An isoleucine in a loop of the target, fructose-1-phosphate phosphatase YqaB, distinguished this site: its backbone was open to hydrogen bonding with the CDR3 of the starting nanobody (VHH). Around it lay several prolines, stretches of strand and charged helical residues.

Target sequence: MPESPVAVLDIDGTLIDSNYQHALAWYRALRSVDEIHPVWRLHRLIGMGGDQLVTEIGGADLERRAGDRARERQGEEVDALLAEMSPLPGARDLLTAVKKRGHRLVLASSAQQRHVDAFLDKLDARDLVDAWTSSADVENSKPAPDLLETALKKLGVPADTPSVVVGDSVWDIEAAKRAGMPAIAVRSGGFGDDELRHAGAIALYDTPGDLARSLDETPLA

Starting nanobody: QVQLVESGGGMVQPGGSLRLSCAASGFTFSEYGMSWVRRAPGKGPEWVSTILQGGFFKYYADSVKGRFTISRDNAKNTLYLQMNSLKPEDTALYYCARVRFFGGKEIEFDYWGQGTQVTVSS

The predicted pose of the binder on its target:
């Protein structure tokens, strides 16, 4: 007898139009510690937590030398960009449609807590979602599955509870794969169709609004 | 090297039952959705059923709903199809297939087994 699965949704690039602002914020933050990395390469890493991103772009030496400073500065650069980060088309419709179908709904974000709080306010989502995470909640970010496991723990459900991930990045999809969860991808984070499918996405939609209209075709029916 | 090997087919009378198995090797089985697809004589492939990675999400063609049950054992790398209340129309070569994409009304498979024959006749 199947129960409604848990819906585990990313925020950045999935519900909030923010991936390129994050990439720019990282560019500026890294530049402040004498590291120049092209914005397009930083975009490729958006969806990782800052704990993994610095090592990925600059290695263990950069992490050791300036990782905390870079993350702090990136948070400040994001603060300056928050006002322009808008909900993606149909983002709240997706949350509503998921809840209407009886799914437990958790937002699994690796963003800093104050930024997650701002995003929840922009989405008017606090009374709609059942739980959420931030970077403060996990030891290892995407693509490690820790964030997804933590999301289920915050809901108070077992780690093997049937769940479906919705995300926009290959990092979301890879984390879901490692956790044994199917993943639905949206294009709105700027990752390409072929790479999202190669990472293991079971379905692909342009926007959260498109997904909302098609939920009955998915495991979130 | 990915391999999918079906077994459990055979001849059965209408109303009978069979259980098909598919042994998988050469990949991490638990990371992929799996499907059964059948091909009746003179017809093209017909999707029968899909089960997603964790084994919790199961989908069936209308023609088999209520009669067939898909399952998987990720510890044994094995996919199953329990077929009950079999009809002559179920006569087909049944393939195990690994799902590459399962979106909308389209299903893509990247690897297939050789098939196992199911014949339902008096």

All structures were modelled, and every verdict on binding was a prediction drawn from them rather than a measurement. Each variant was made from, and compared with, the best design so far, called the template. Numbering ran sequentially along each chain, not by an antibody scheme.

Versus the starting template, p.Gly104Arg in CDR3 was predicted to bind about equally well. The glycine had only grazed target Tyr205 and Glu217, whereas the arginine lay against Glu217. Despite the opposite charges, no salt bridge appeared, and the mutation was not kept.

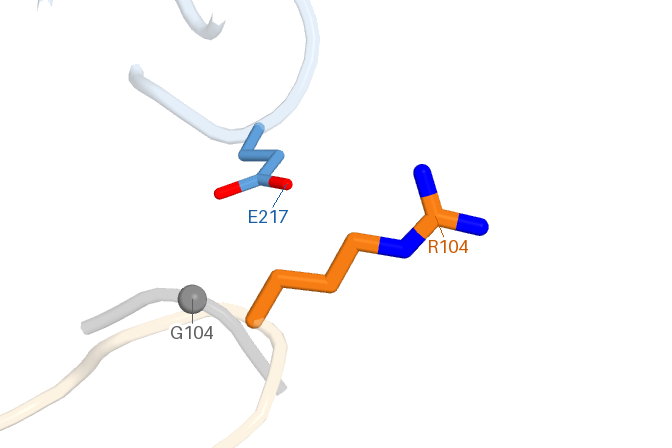
Close-up of p.Gly104Arg with target Glu217, showing the old side chain in gray, the new one in orange and the target in blue. In every panel, a dashed line is a polar contact in that particular model; the text counts only contacts that most of the models share.

The binder was altered by p.Phe56Arg/p.Arg100Glu, and its predicted grip loosened. Phe56 in CDR2 had rested on target Pro162, while Arg100 in CDR3 had just reached target Ala201. Losing an aromatic ring against a proline may have mattered, but the variant had no reliable pose and the mutations could not be judged separately.

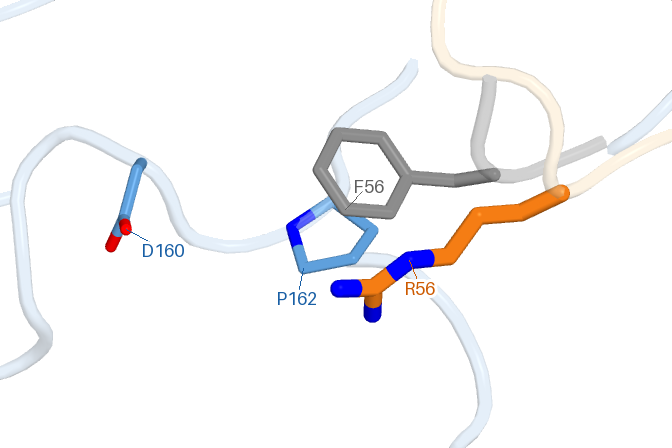
The p.Phe56Arg mutation with target Asp160 and Pro162.

In a word, the prediction for p.Glu31Asp/p.Arg100Lys was worse. Glu31 in CDR1 had leaned on target Lys177, and binder Arg100 had skimmed target Ala201. Both mutations preserved charge while shortening the side chain, suggesting that reach or shape mattered at one position or both. The new contacts were too uncertain to check this.

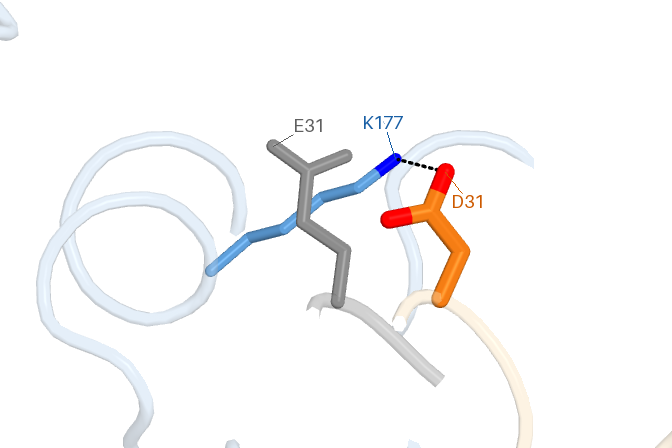
The p.Glu31Asp mutation beside target Lys177.

The predicted effect of p.Gln53Phe/p.Tyr59Ile on binding was negative. In CDR2, Gln53 had sat against target Gly180, and Tyr59 had brushed target Thr218 and Pro219. A rigid ring might have crowded the loop around Gly180, or the tyrosine might have been missed; with no dependable placement, the cause stayed open.

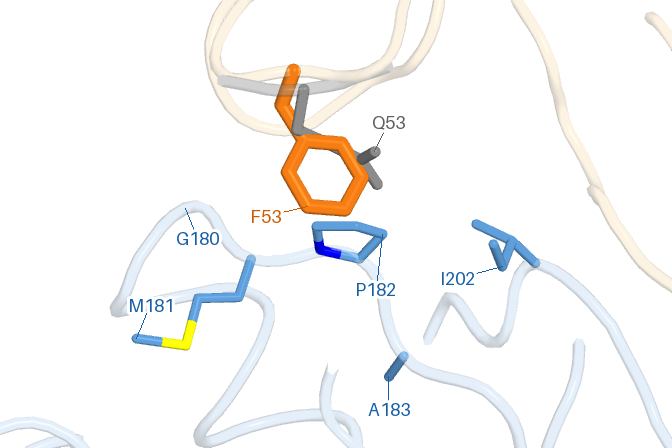
The p.Gln53Phe mutation, laid onto the template's pose, with target Gly180, Met181, Pro182, Ala183 and Ile202.

Compared with the template, p.Leu52Gly was expected to bind worse. Leu52 in CDR2 had made a nonpolar contact with target Pro182. Glycine has no side chain to cover that ring, a plausible reason for the loss, although the variant could not be positioned with confidence.

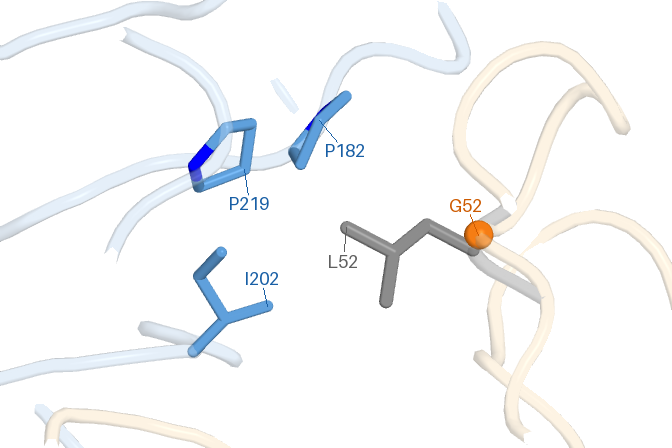
The p.Leu52Gly mutation, overlaid on the template's pose, with target Pro182, Ile202 and Pro219.

Introducing p.Phe57Tyr/p.Arg100Thr weakened the binder's modelled hold. Phe57 in CDR2 had nestled among target Pro5, Ser163, Val164, Pro182 and Pro219, whereas binder Arg100 had scarcely met target Ala201. A hydroxyl could be unwelcome in such a nonpolar patch, but this pair gave no trustworthy pose and isolated neither mutation.

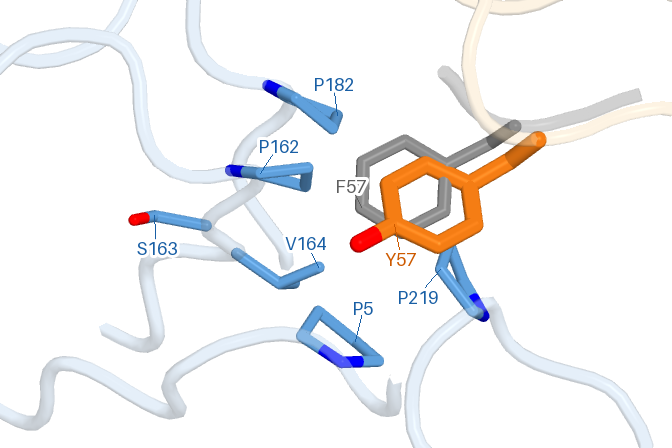
The p.Phe57Tyr mutation among target Pro5, Pro162, Ser163, Val164, Pro182 and Pro219.

For p.Leu52Ile, the computed verdict in one word was worse. Isoleucine is as hydrophobic as the leucine that had touched target Pro182, but branches closer to the backbone. Its contacts were unresolved. Taken with the glycine variant, the result suggested that leucine's shape mattered as well as its nonpolar character.

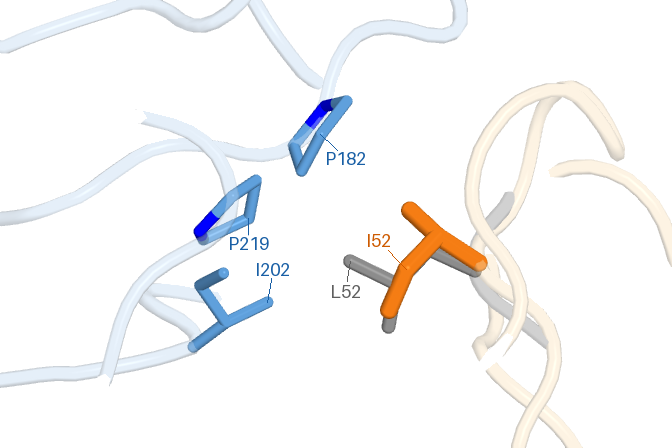
The p.Leu52Ile mutation, superposed on the template's pose, with target Pro182, Ile202 and Pro219.

The effect of p.Glu31Asn on modelled binding was unfavorable. Asparagine is shorter than the glutamate that had met target Lys177, and it is uncharged. No firm pose emerged, but the result, like that of the aspartate-containing pair, was consistent with a preference for a long acidic side chain near the lysine.

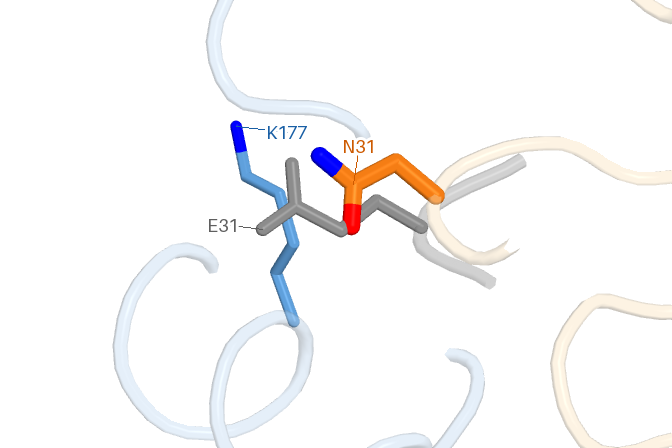
The p.Glu31Asn mutation next to target Lys177.

Against the template, p.Phe57Tyr alone was predicted to bind worse. The added hydroxyl was thus enough to do harm without a mutation at binder position 100. Burying a polar group near target Val164 and the surrounding prolines may have been costly, though the tyrosine's placement was uncertain.

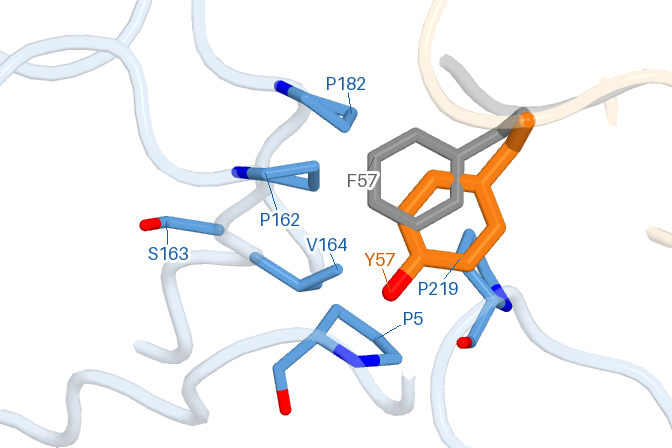
The p.Phe57Tyr mutation, laid onto the template's pose, with target Pro5, Pro162, Ser163, Val164, Pro182 and Pro219.

The binder received p.Phe57Ile/p.Phe101Tyr, and its computed grip slackened. Phe57 had occupied the target's proline-rich patch, and Phe101 in CDR3 had lain across target Arg197, Ile202, Ala203 and Leu204. Removing the first ring or adding a hydroxyl to the second could each have disturbed packing, and no reliable structure distinguished them.

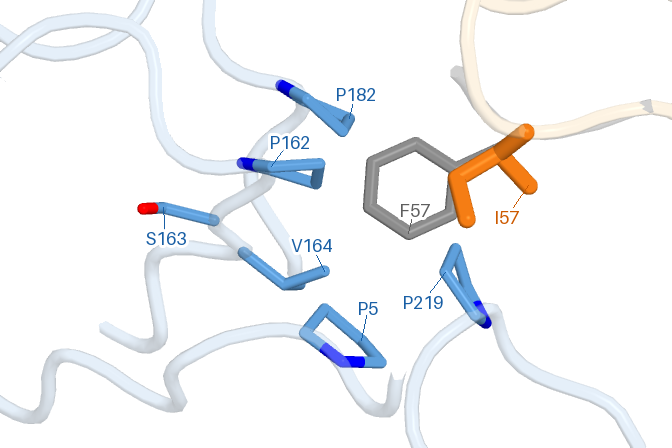
The p.Phe57Ile mutation, overlaid on the template's pose, with target Pro5, Pro162, Ser163, Val164, Pro182 and Pro219.

Summed up in a word, p.Phe56Tyr was predicted to be neutral. Tyrosine retained the aromatic ring that had rested on target Pro162, so this position seemed more tolerant of a hydroxyl than its neighbor. The pose was too doubtful to confirm that the contact survived, and the template stayed unchanged.

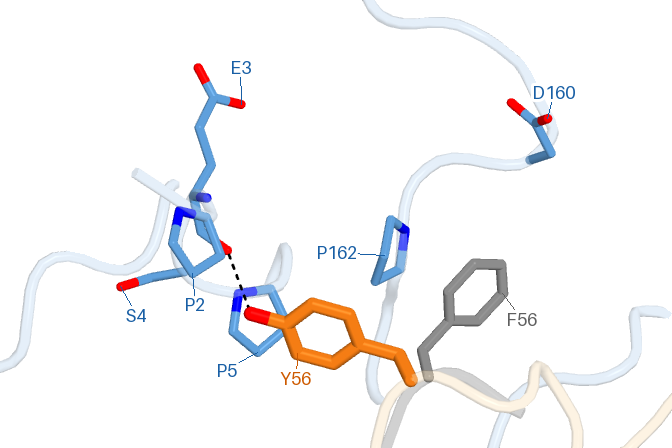
The p.Phe56Tyr mutation with target Pro2, Glu3, Ser4, Pro5, Asp160 and Pro162.

The expected effect of p.Phe57Leu on binding was negative, and the leucine's contacts could not be established. With tyrosine also disfavored, and isoleucine part of a losing pair, the patch around target Val164 and Pro182 appeared to prefer a large, flat, wholly nonpolar side chain.

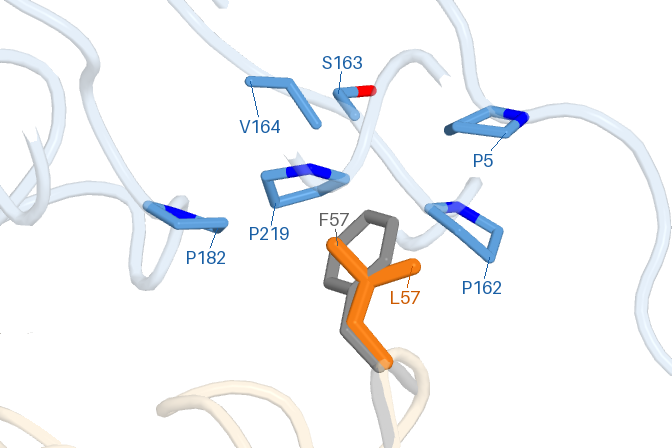
The p.Phe57Leu mutation, superposed on the template's pose, with target Pro5, Pro162, Ser163, Val164, Pro182 and Pro219.

Versus the template, still the starting design, p.Gly103Thr/p.Gly104Arg was predicted to bind far better. Binder Gly103 had formed a backbone hydrogen bond with target Ile202; Thr103 instead pressed against target Ala203 and Glu217. Where Gly104 had made only glancing contact, Arg104 lay along Glu217 and bonded to it backbone to backbone. Since the arginine alone had changed little, the gain needed the threonine, either by itself or in concert with the arginine. Replacing flexible glycines may have settled CDR3 against the target helix. This variant became the template.

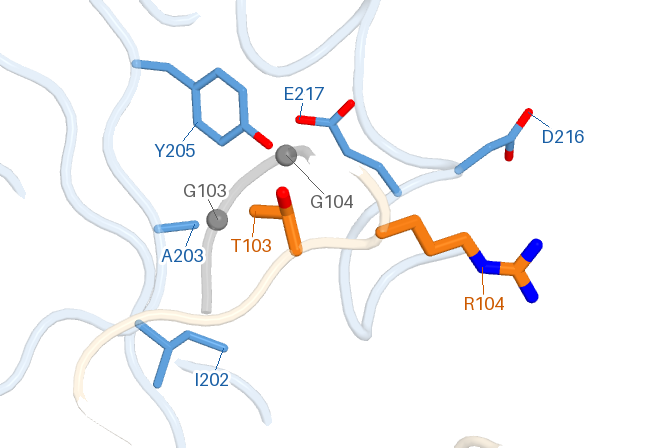
The p.Gly103Thr/p.Gly104Arg mutations with target Ile202, Ala203, Tyr205, Asp216 and Glu217.

The binder was altered by p.Ser30Pro, and its predicted grip stayed much as it was. Ser30 in CDR1 had only brushed target Gly180, and the proline made no lasting contact. This edge position seemed to contribute little either way, and serine was retained.

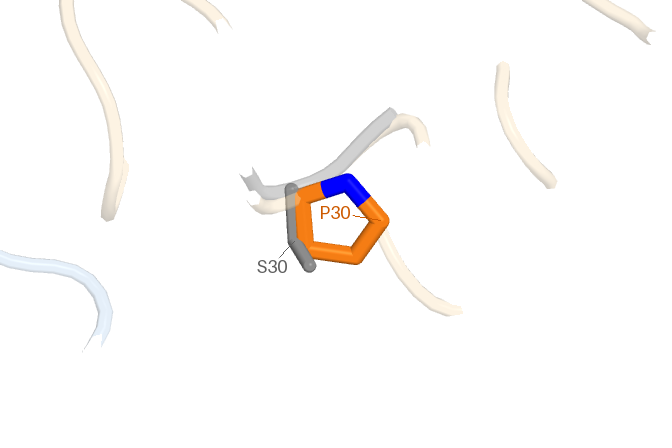
The p.Ser30Pro mutation, with no target residue near enough to be drawn.

In a word, the prediction for p.Gln53Leu was better. The glutamine had rested on target Gly180, whereas leucine extended the contact to Lys177, Met181 and Pro182. Relative to the template, binder Phe56 also picked up target Asp160, and binder Phe57 recovered target Ser163. A moderately sized nonpolar side chain probably suited this loop; the bulkier phenylalanine had been tried only alongside another mutation, in an earlier template. Leu53 was carried forward.

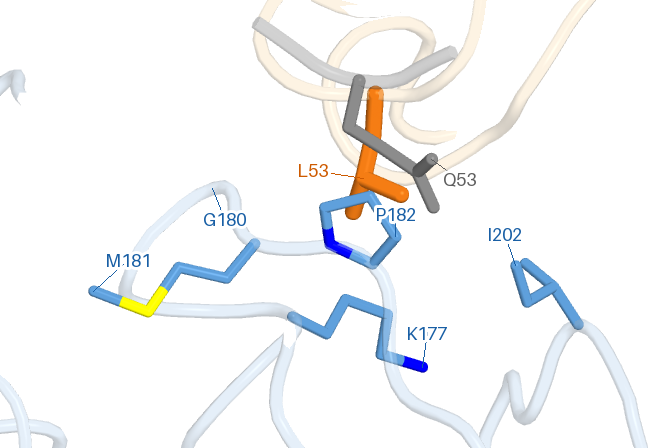
The p.Gln53Leu mutation with target Lys177, Gly180, Met181, Pro182 and Ile202.

The computed effect of p.Glu31Gly/p.Arg104Gly on binding was negative. Gly31 hardly reached target Lys177, on which the glutamate had leaned. Gly104 kept the backbone hydrogen bond to target Glu217 but lost the arginine's packing. The contacts of binder Phe56 with target Asp160 and binder Phe57 with target Ser163 also disappeared. Lost packing and added flexibility were likely causes, but neither mutation could be singled out, and the template stood.

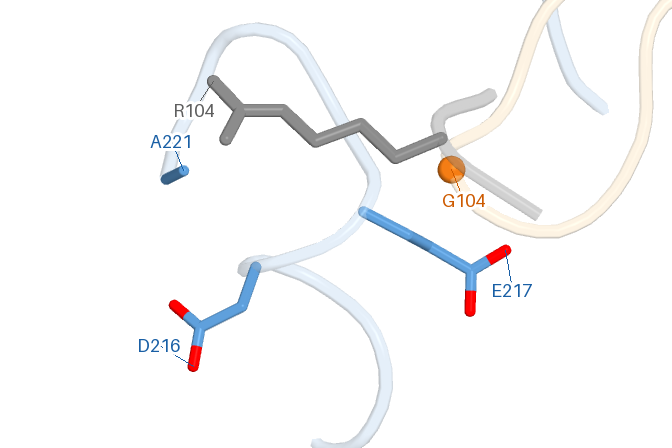
The p.Arg104Gly mutation with target Asp216, Glu217 and Ala221.

Relative to the template, p.Thr103Ser/p.Lys105Glu was predicted to bind far worse. Both CDR3 residues had been in contact with target Glu217, Lys105 through a salt bridge as well as packing. Ser103 held no stable contact, and Glu105 placed a negative charge close to Glu217. New packing of binder Phe102 against target Ile202 did not compensate. Turning attraction into repulsion was a likely cause, although the loss of threonine's methyl group may have contributed. Neither mutation was kept.

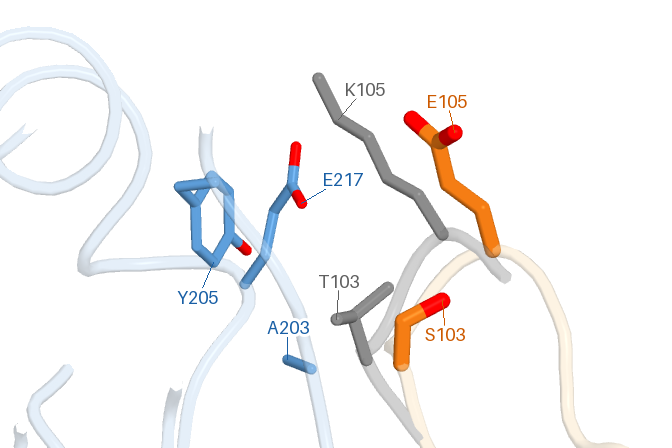
The p.Thr103Ser/p.Lys105Glu mutations with target Ala203, Tyr205 and Glu217.

The best design overall carried p.Gln53Leu/p.Gly103Thr/p.Gly104Arg. It was predicted to bind far better than the start, with a confidently modelled interface.

Final nanobody: QVQLVESGGGMVQPGGSLRLSCAASGFTFSEYGMSWVRRAPGKGPEWVSTILLGGFFKYYADSVKGRFTISRDNAKNTLYLQMNSLKPEDTALYYCARVRFFTRKEIEFDYWGQGTQVTVSS

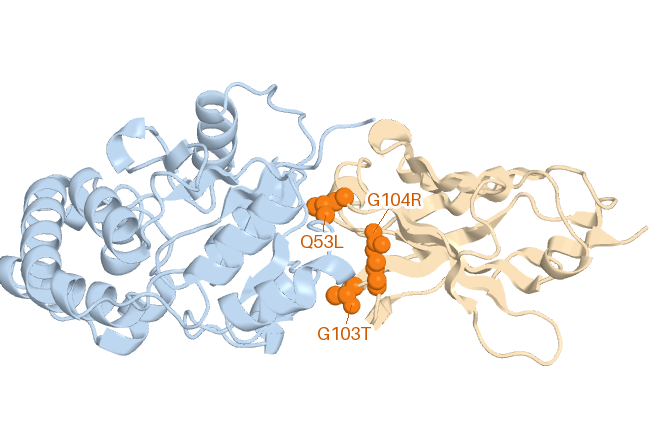
The whole final complex, with the target in pale blue, the binder in pale orange and the side chains that differ from the start as orange spheres.

Against this target, the predictions favored a nonpolar CDR2 over the proline-rich surface. Binder Phe57 filled the patch around target Pro5, Val164, Pro182 and Pro219, Leu52 covered Pro182, and Leu53 lay against Lys177 and the loop from Gly180 to Pro182. Binder position 56, by target Pro162, accepted either phenylalanine or tyrosine. In CDR1, glutamate was preferred at position 31, beside target Lys177.

In CDR3, the favored design set Phe101 across target Arg197 and Ile202 to Leu204, bonded the backbone of Phe102 to that of Ile202, and paired binder Glu108 with Arg197, though no variant isolated these contacts. Around target Glu217, the predictions favored threonine at binder position 103, a backbone hydrogen bond and arginine packing at 104, and a positive charge at 105. They argued against a hydroxyl or an aliphatic replacement at 57, a missing or differently branched side chain at 52 and shorter residues at 31. On the evidence of paired mutations, they also argued against trimming the side chains around Glu217 or placing an acidic residue next to it.